Client: The target is a DUF4426 domain-containing protein: MNQRHIAYLLPLVTAFFLLLSGQAAAEQKKQLGDWDVHFIVVNTTFFTPEVARSYGIVRSKYNALVNISVLDKATKEAQVVSVSGTATNLLGTVKSLTFKRVQEEDAIYYLAPLSFNDRETFRFNIEVQRGNDTQTLKFQQEMFVE

The starting minibinder is: EDLLLKIFKEAVQIKKEFIAQGKSYQELLKAFKKYFKKVENNPDLKKIYDKNKDKIQKFFLKLILQ

Structure prediction before any mutation:
């Protein structure tokens, strides 16, 4: 078994090892009602200046981007919804998340900036709503300056 | 085969392997950054990347966000 292979040696990652891997750790999504709600928080320094500008993102080592993407569970089609929420740190400081809708072809992203300090942990409380269907997403994430 | 399509297929494979191996999101981001460095160091891939920069970056972003 090749335990020290570099990530780009794709033919060396055998089908046997792939069959044994857990699936949920790399995908951040929850099934809420009739929706698959994808969520991720990324450092804005991951984005090139050009992409950040096109999405209205202010790049900073102290800025993260909260993304919510809502797909119909059966069809996997992106859904237009209302997204709102907060990020609360361990000291009880509450930050409101202002989501902006960005549409790229068949994808819809709900993007909210979030400022953070190194090693700050946030508890997220996010509502996804369309008509009378309201779903709540909660998760926690520690942030690191990169 | 189109070099642009090759870049997209390699990105999908990288994500599939990280999901299958249960690796962290941070490890996936590092793998994508390393792949972009490989693209910069290959003249043929760099030409394709430079001509299609927005499409490639948005495709990788979609893989990251969904």
């Amino acid at each position: 078994m090749n335990q020290r292979h570099i990530a780009y040696l794709l033919p060396l990652v055998t089908a046997f090892f792939l069959l044994l891997s857990g699936q949920a750790a790399a995908e951040q999504k929850k099934q809420l009602g009739d929706w698959d709600v994808h969520f991720i928080v990324v450092n804005t320094t991951f984005f090139t200046p050009e992409v950040a500008r096109s999405y209205g993102i202010v790049r900073s080592k102290y800025n993260a981007l909260v993304n919510i993407s809502v797909l119909d569970k059966a069809t996997k089609e992106a859904q237009v919804v209302s997204v709102s929420g907060t990020a609360t740190n361990l000291l009880g400081t509450v930050k409101s998340l202002t989501f902006k809708r960005v549409q790229e072809e068949d994808a819809i992203y709900y993007l909210a900036p979030l400022s953070f300090n190194d090693r700050e942990t946030f508890r997220f409380n996010i509502e996804v709503q369309r008509g009378n269907d309201t779903q709540t997403l909660k998760f926690q994430q520690e942030m690191f300056v990169e | 085969e189109d070099l642009l399509l090759k870049i997209f297929k390699e990105a999908v494979q990288i994500k599939k392997e990280f999901i299958a191996q249960g690796k962290s999101y941070q490890e996936l981001l590092k793998a994508f950054k390393k792949y972009f460095k490989k693209v910069e160091n290959n003249p043929d891939l760099k030409k394709i990347y430079d001509k299609n920069k927005d499409k490639i970056q948005k495709f990788f972003l979609k893989l990251i966000l969904q």

Consultant: All structures and outcomes here are computed predictions, not measurements.

Client: The binder's Lys62, in helix 3, forms a salt bridge with target Asp106 and touches Ala107. With isoleucine in its place, would you expect a stronger or weaker binder?

Consultant: Weaker, by prediction. The variant has no reliable placement on the target, so the cause is unclear.

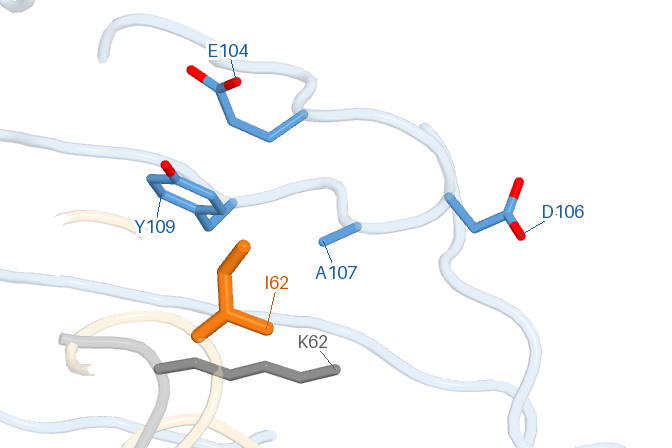
Isoleucine (orange) in place of Lys62 (gray), with target Asp106 and Ala107 (blue). The close-ups each come from a single predicted structure, whose polar contacts are dashed; the text counts only contacts that most of the models share.

Client: Leu65, in helix 3, touches target Asn67 and Tyr109, with a backbone hydrogen bond to Asn67. Does phenylalanine in its place strengthen the binder's hold?

Consultant: Yes, predicted binding strengthens greatly, and this becomes the parent sequence. Phe65 loses that hydrogen bond but keeps both neighbors and adds target Ile40 and Phe47. Its larger ring probably fills this hydrophobic patch better.

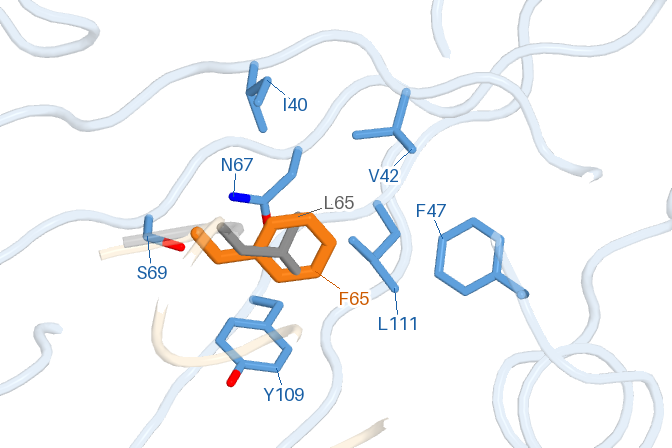
Phenylalanine in place of Leu65, with target Ile40, Phe47, Asn67 and Tyr109.

Client: I'm thinking about tyrosine in place of Lys62, which still pairs with target Asp106. Worth it?

Consultant: Not for binding; little change is expected, so lysine stays. Tyr62 rests against target Ala107. That packing may offset the lost salt bridge, which appears dispensable.

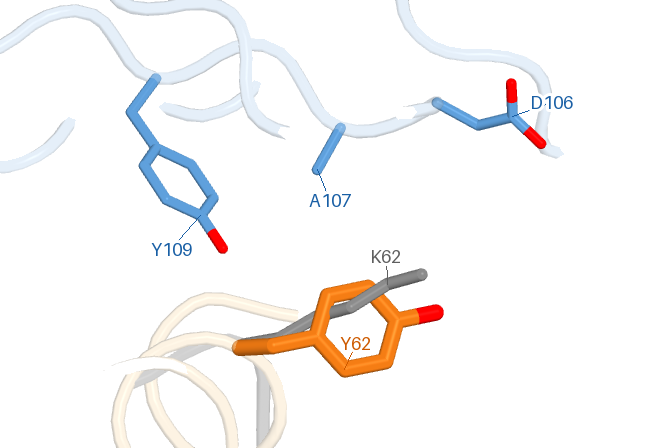
Tyrosine in place of Lys62, with target Asp106, Ala107 and Tyr109.

Client: Leu29, in helix 2, lies against target Phe46. Would glutamate in its place make a stronger or weaker binder?

Consultant: Weaker, the prediction says. Glu29 still touches Phe46 but sits near target Glu146. Like charges probably repel, and a carboxylate is a poor partner for an aromatic face.

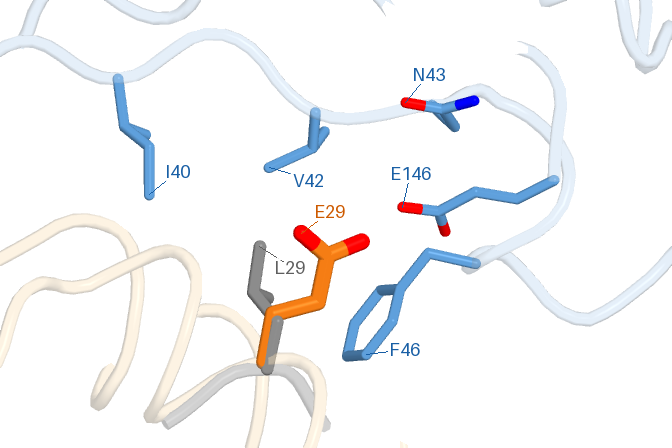
Glutamate in place of Leu29, with target Phe46 and Glu146.

Client: Leu61, in helix 3, contacts target Phe46 and Phe47. Does phenylalanine in its place strengthen binding?

Consultant: No, predicted binding gets much weaker. Phe61 keeps Phe47 but trades Phe46 for target Tyr55. Binder Phe65 loses Phe47, and binder Gln57 loses its hydrogen bond to the target's Thr48 backbone. The extra bulk seems to disturb neighboring contacts.

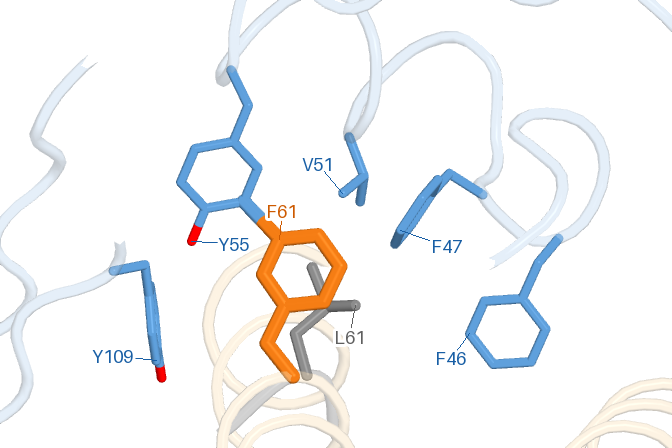
Phenylalanine in place of Leu61, with target Phe46, Phe47 and Tyr55.

Client: Asp54, in helix 3, hydrogen-bonds to target Thr48 and touches Val51 and the like-charged Glu50. Is alanine in its place worthwhile?

Consultant: Not for binding; no real change is expected. Ala54 touches only Glu50. Relief from repulsion may balance the lost hydrogen bond and packing.

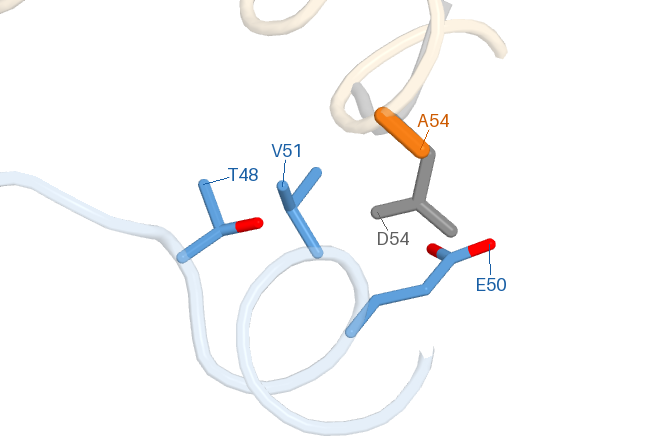
Alanine in place of Asp54, with target Thr48, Glu50 and Val51.

Client: Phe65 sits among target Ile40, Phe47, Asn67 and Tyr109. With valine in its place, would you call the binder stronger or weaker?

Consultant: Much weaker in the prediction, and the binder shifts position. Val65 keeps Ile40 and Tyr109 and gains a backbone hydrogen bond to target His38, but loses Phe47 and Asn67. It is probably too short to span the patch.

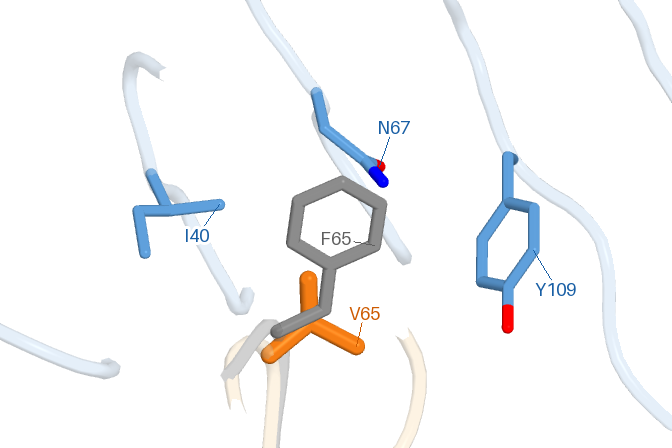
Valine in place of Phe65, with target Ile40, Asn67 and Tyr109, the old binder overlaid on the new pose.

Client: The binder's terminal Gln66 makes a backbone hydrogen bond to target His38. Does valine in its place tighten the hold?

Consultant: No, predicted binding stays roughly where it was. Val66 keeps the bond, presumably because it needs no particular side chain, and touches target Leu71 without evident benefit.

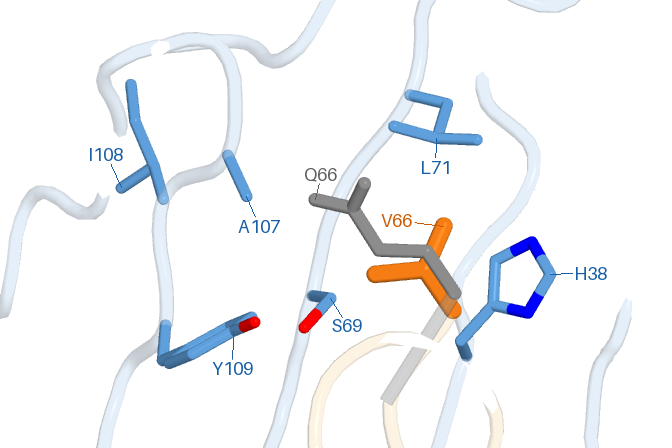
Valine in place of Gln66, with target His38 and Leu71.

Client: Lys58, in helix 3, lies along target Val51, Tyr55 and Glu104, forming a salt bridge with the glutamate. Is asparagine in its place worth it?

Consultant: Probably not; binding is predicted to fall sharply. Asn58 only grazes Glu104, the binder shifts, and its Lys53 and Asp54 lose packing. Asparagine likely lacks both the reach and the charge this position needs.

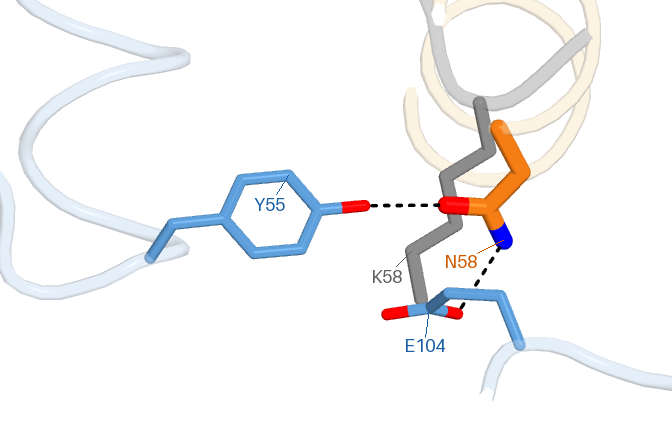
Asparagine in place of Lys58, with target Tyr55 and Glu104, the old binder overlaid on the new pose.

Client: Suppose this round puts tyrosine in place of Phe65, against target Ile40, Phe47, Asn67 and Tyr109. Stronger or weaker?

Consultant: Far weaker, by prediction, with no dependable bound arrangement. The added hydroxyl may be hard to fit or bury, though there are no contacts to confirm that.

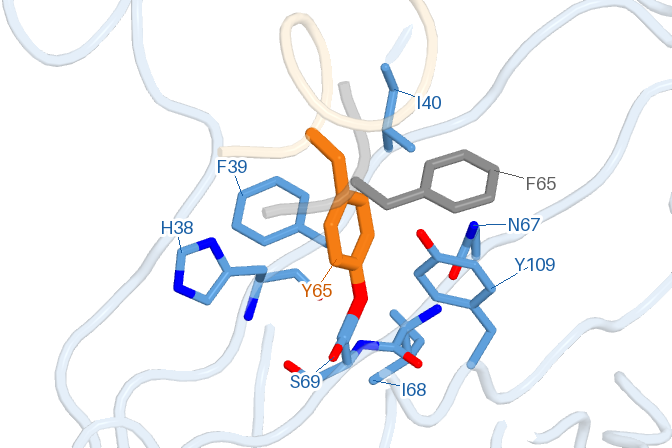
Tyrosine in place of Phe65, with target Ile40, Asn67, Ser69 and Tyr109.

Client: Gln57, in helix 3, hydrogen-bonds to target Thr48 and the backbones of Phe46 and Thr48, and touches Phe47 and Val51. Does methionine in its place strengthen binding?

Consultant: No, computed binding is about the same. Met57 nestles against all four residues, and binder Phe36 gains contact with Phe46. Hydrophobic packing plausibly compensates for the hydrogen bonds.

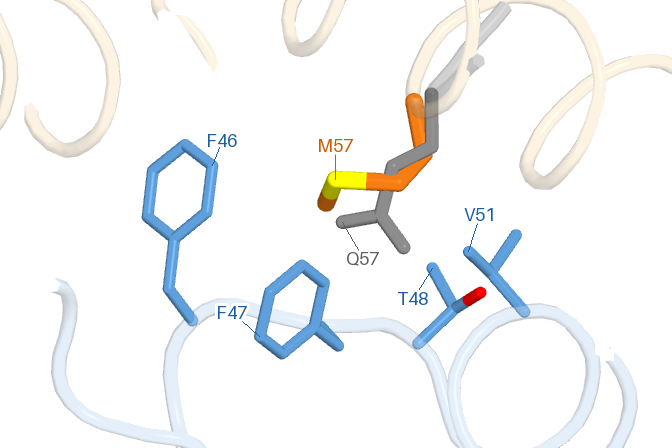
Methionine in place of Gln57, with target Phe46, Phe47, Thr48 and Val51.

Client: I'm considering histidine in place of Phe65, on the target patch around Ile40 and Tyr109. Worth it?

Consultant: Probably not; a large drop in binding is predicted, and the binder's placement is uncertain. Histidine's ring is probably too small and polar for this surface.

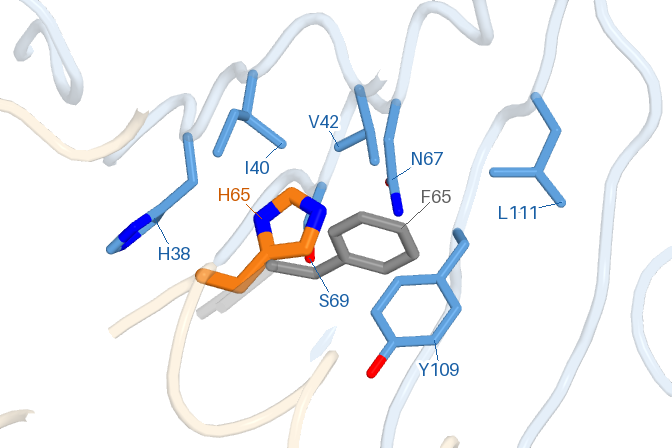
Histidine in place of Phe65, with target Ile40, Asn67 and Tyr109.

Client: And with asparagine in place of Phe65, whose target neighbors include the polar Asn67, would the binder be stronger or weaker?

Consultant: Much weaker, according to the prediction. No trustworthy complex emerges, but a small amide seems unlikely to replace the ring's hydrophobic packing.

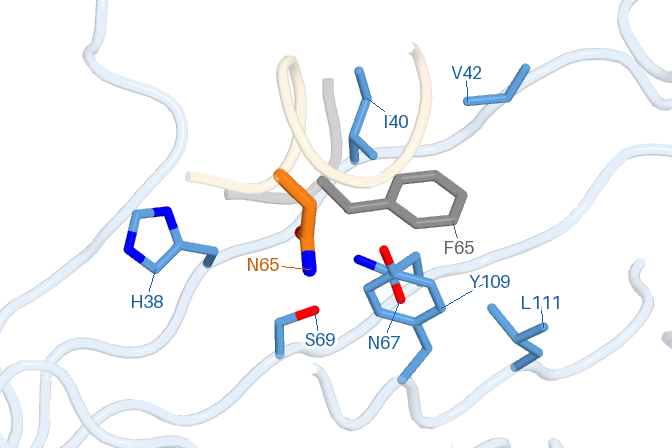
Asparagine in place of Phe65, overlaid on the earlier design's pose, with target Ile40, Asn67 and Tyr109.

Client: Tyr25, in helix 2, leans on target Gln28 and Ile40. Does alanine in its place strengthen the binder's hold?

Consultant: Yes, predicted binding strengthens greatly, and this mutation joins Phe65 in the parent sequence. Ala25 keeps both contacts. Binder Ser24 now meets Gln28, while binder Gln26 gains a backbone hydrogen bond to Gln28 and touches Ile40. Removing the ring probably lets this end of the helix settle closer.

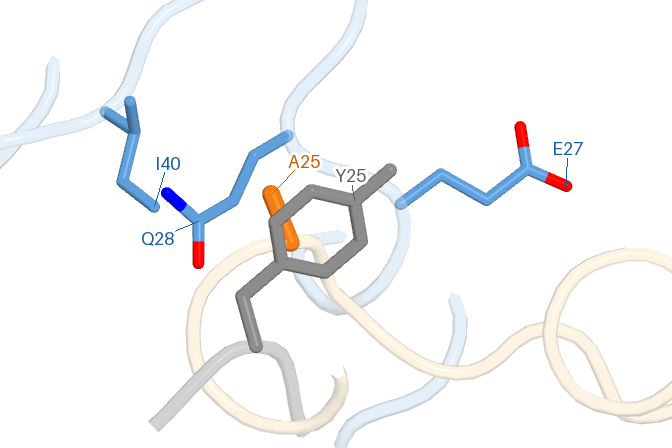
Alanine in place of Tyr25, with target Glu27, Gln28 and Ile40.

Client: What about valine in place of the binder's Ala25, which touches target Gln28 and Ile40? Worth it?

Consultant: Probably not; binding is predicted to fall. Val25 keeps both neighbors, but the contacts just gained by binder Ser24 and Gln26 disappear. Even modest bulk seems to prevent that close approach.

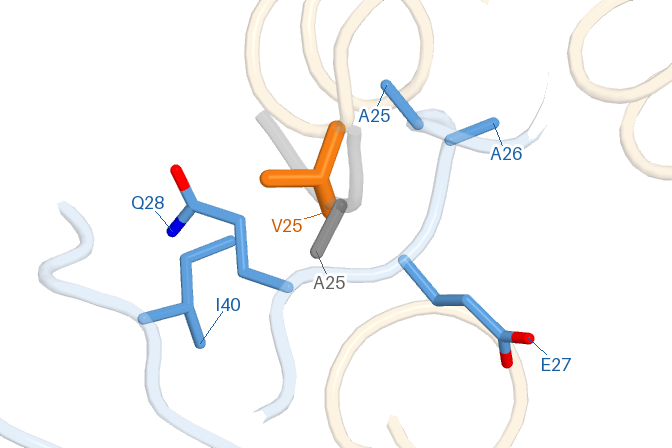
Valine in place of binder Ala25, with target Glu27, Gln28 and Ile40.

Client: In this parent sequence, Phe65 touches target Ile40, Phe47, Asn67 and Tyr109 and has a backbone hydrogen bond to Ser69. With histidine in its place here, stronger or weaker?

Consultant: Far weaker, by prediction. The binder shifts, and His65 hydrogen-bonds to target Asn67 and touches His38, Phe39, Ile40, Ser69 and Tyr109, but loses Phe47. The new contacts apparently cannot replace phenylalanine's hydrophobic fit.

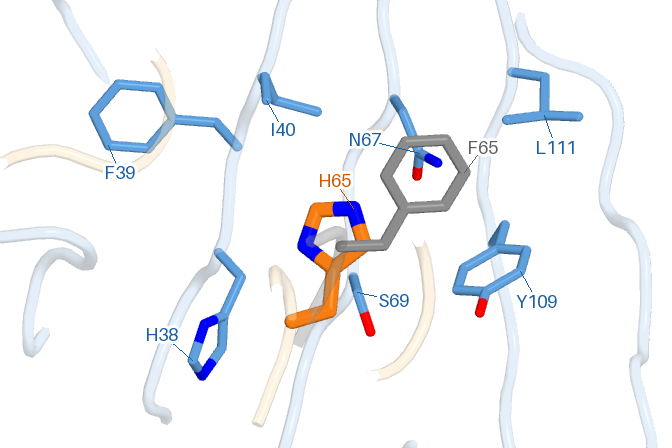
Histidine in place of Phe65, with target His38, Phe39, Ile40, Asn67 and Ser69.

Client: Which design comes out best overall?

Consultant: The one with alanine in place of Tyr25 and phenylalanine in place of Leu65, predicted to bind far better than the start: EDLLLKIFKEAVQIKKEFIAQGKSAQELLKAFKKYFKKVENNPDLKKIYDKNKDKIQKFFLKLIFQ

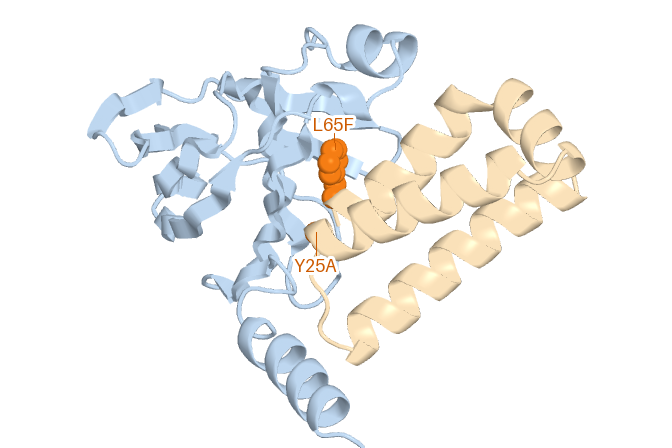
The final complex, with the target pale blue, the binder pale orange, and binder Ala25 and Phe65 as orange spheres.

Client: So what does this target want from a binder?

Consultant: The predictions favor closely fitted hydrophobic side chains around target Ile40, Phe46, Phe47 and Tyr109. On the binder, that means phenylalanine at 65 and leucine at 61 and 29. They also favor a small alanine at 25, letting its neighbors reach target Gln28, and a long, positive lysine at 58 facing target Glu104.

Other binder positions look more tolerant: alanine at 54, methionine at 57, tyrosine at 62 and valine at 66 each leave predicted binding about level. The predictions argue against smaller or more polar residues at 65, extra bulk at 25 or 61, negative charge at 29, a short neutral side chain at 58, and isoleucine at 62.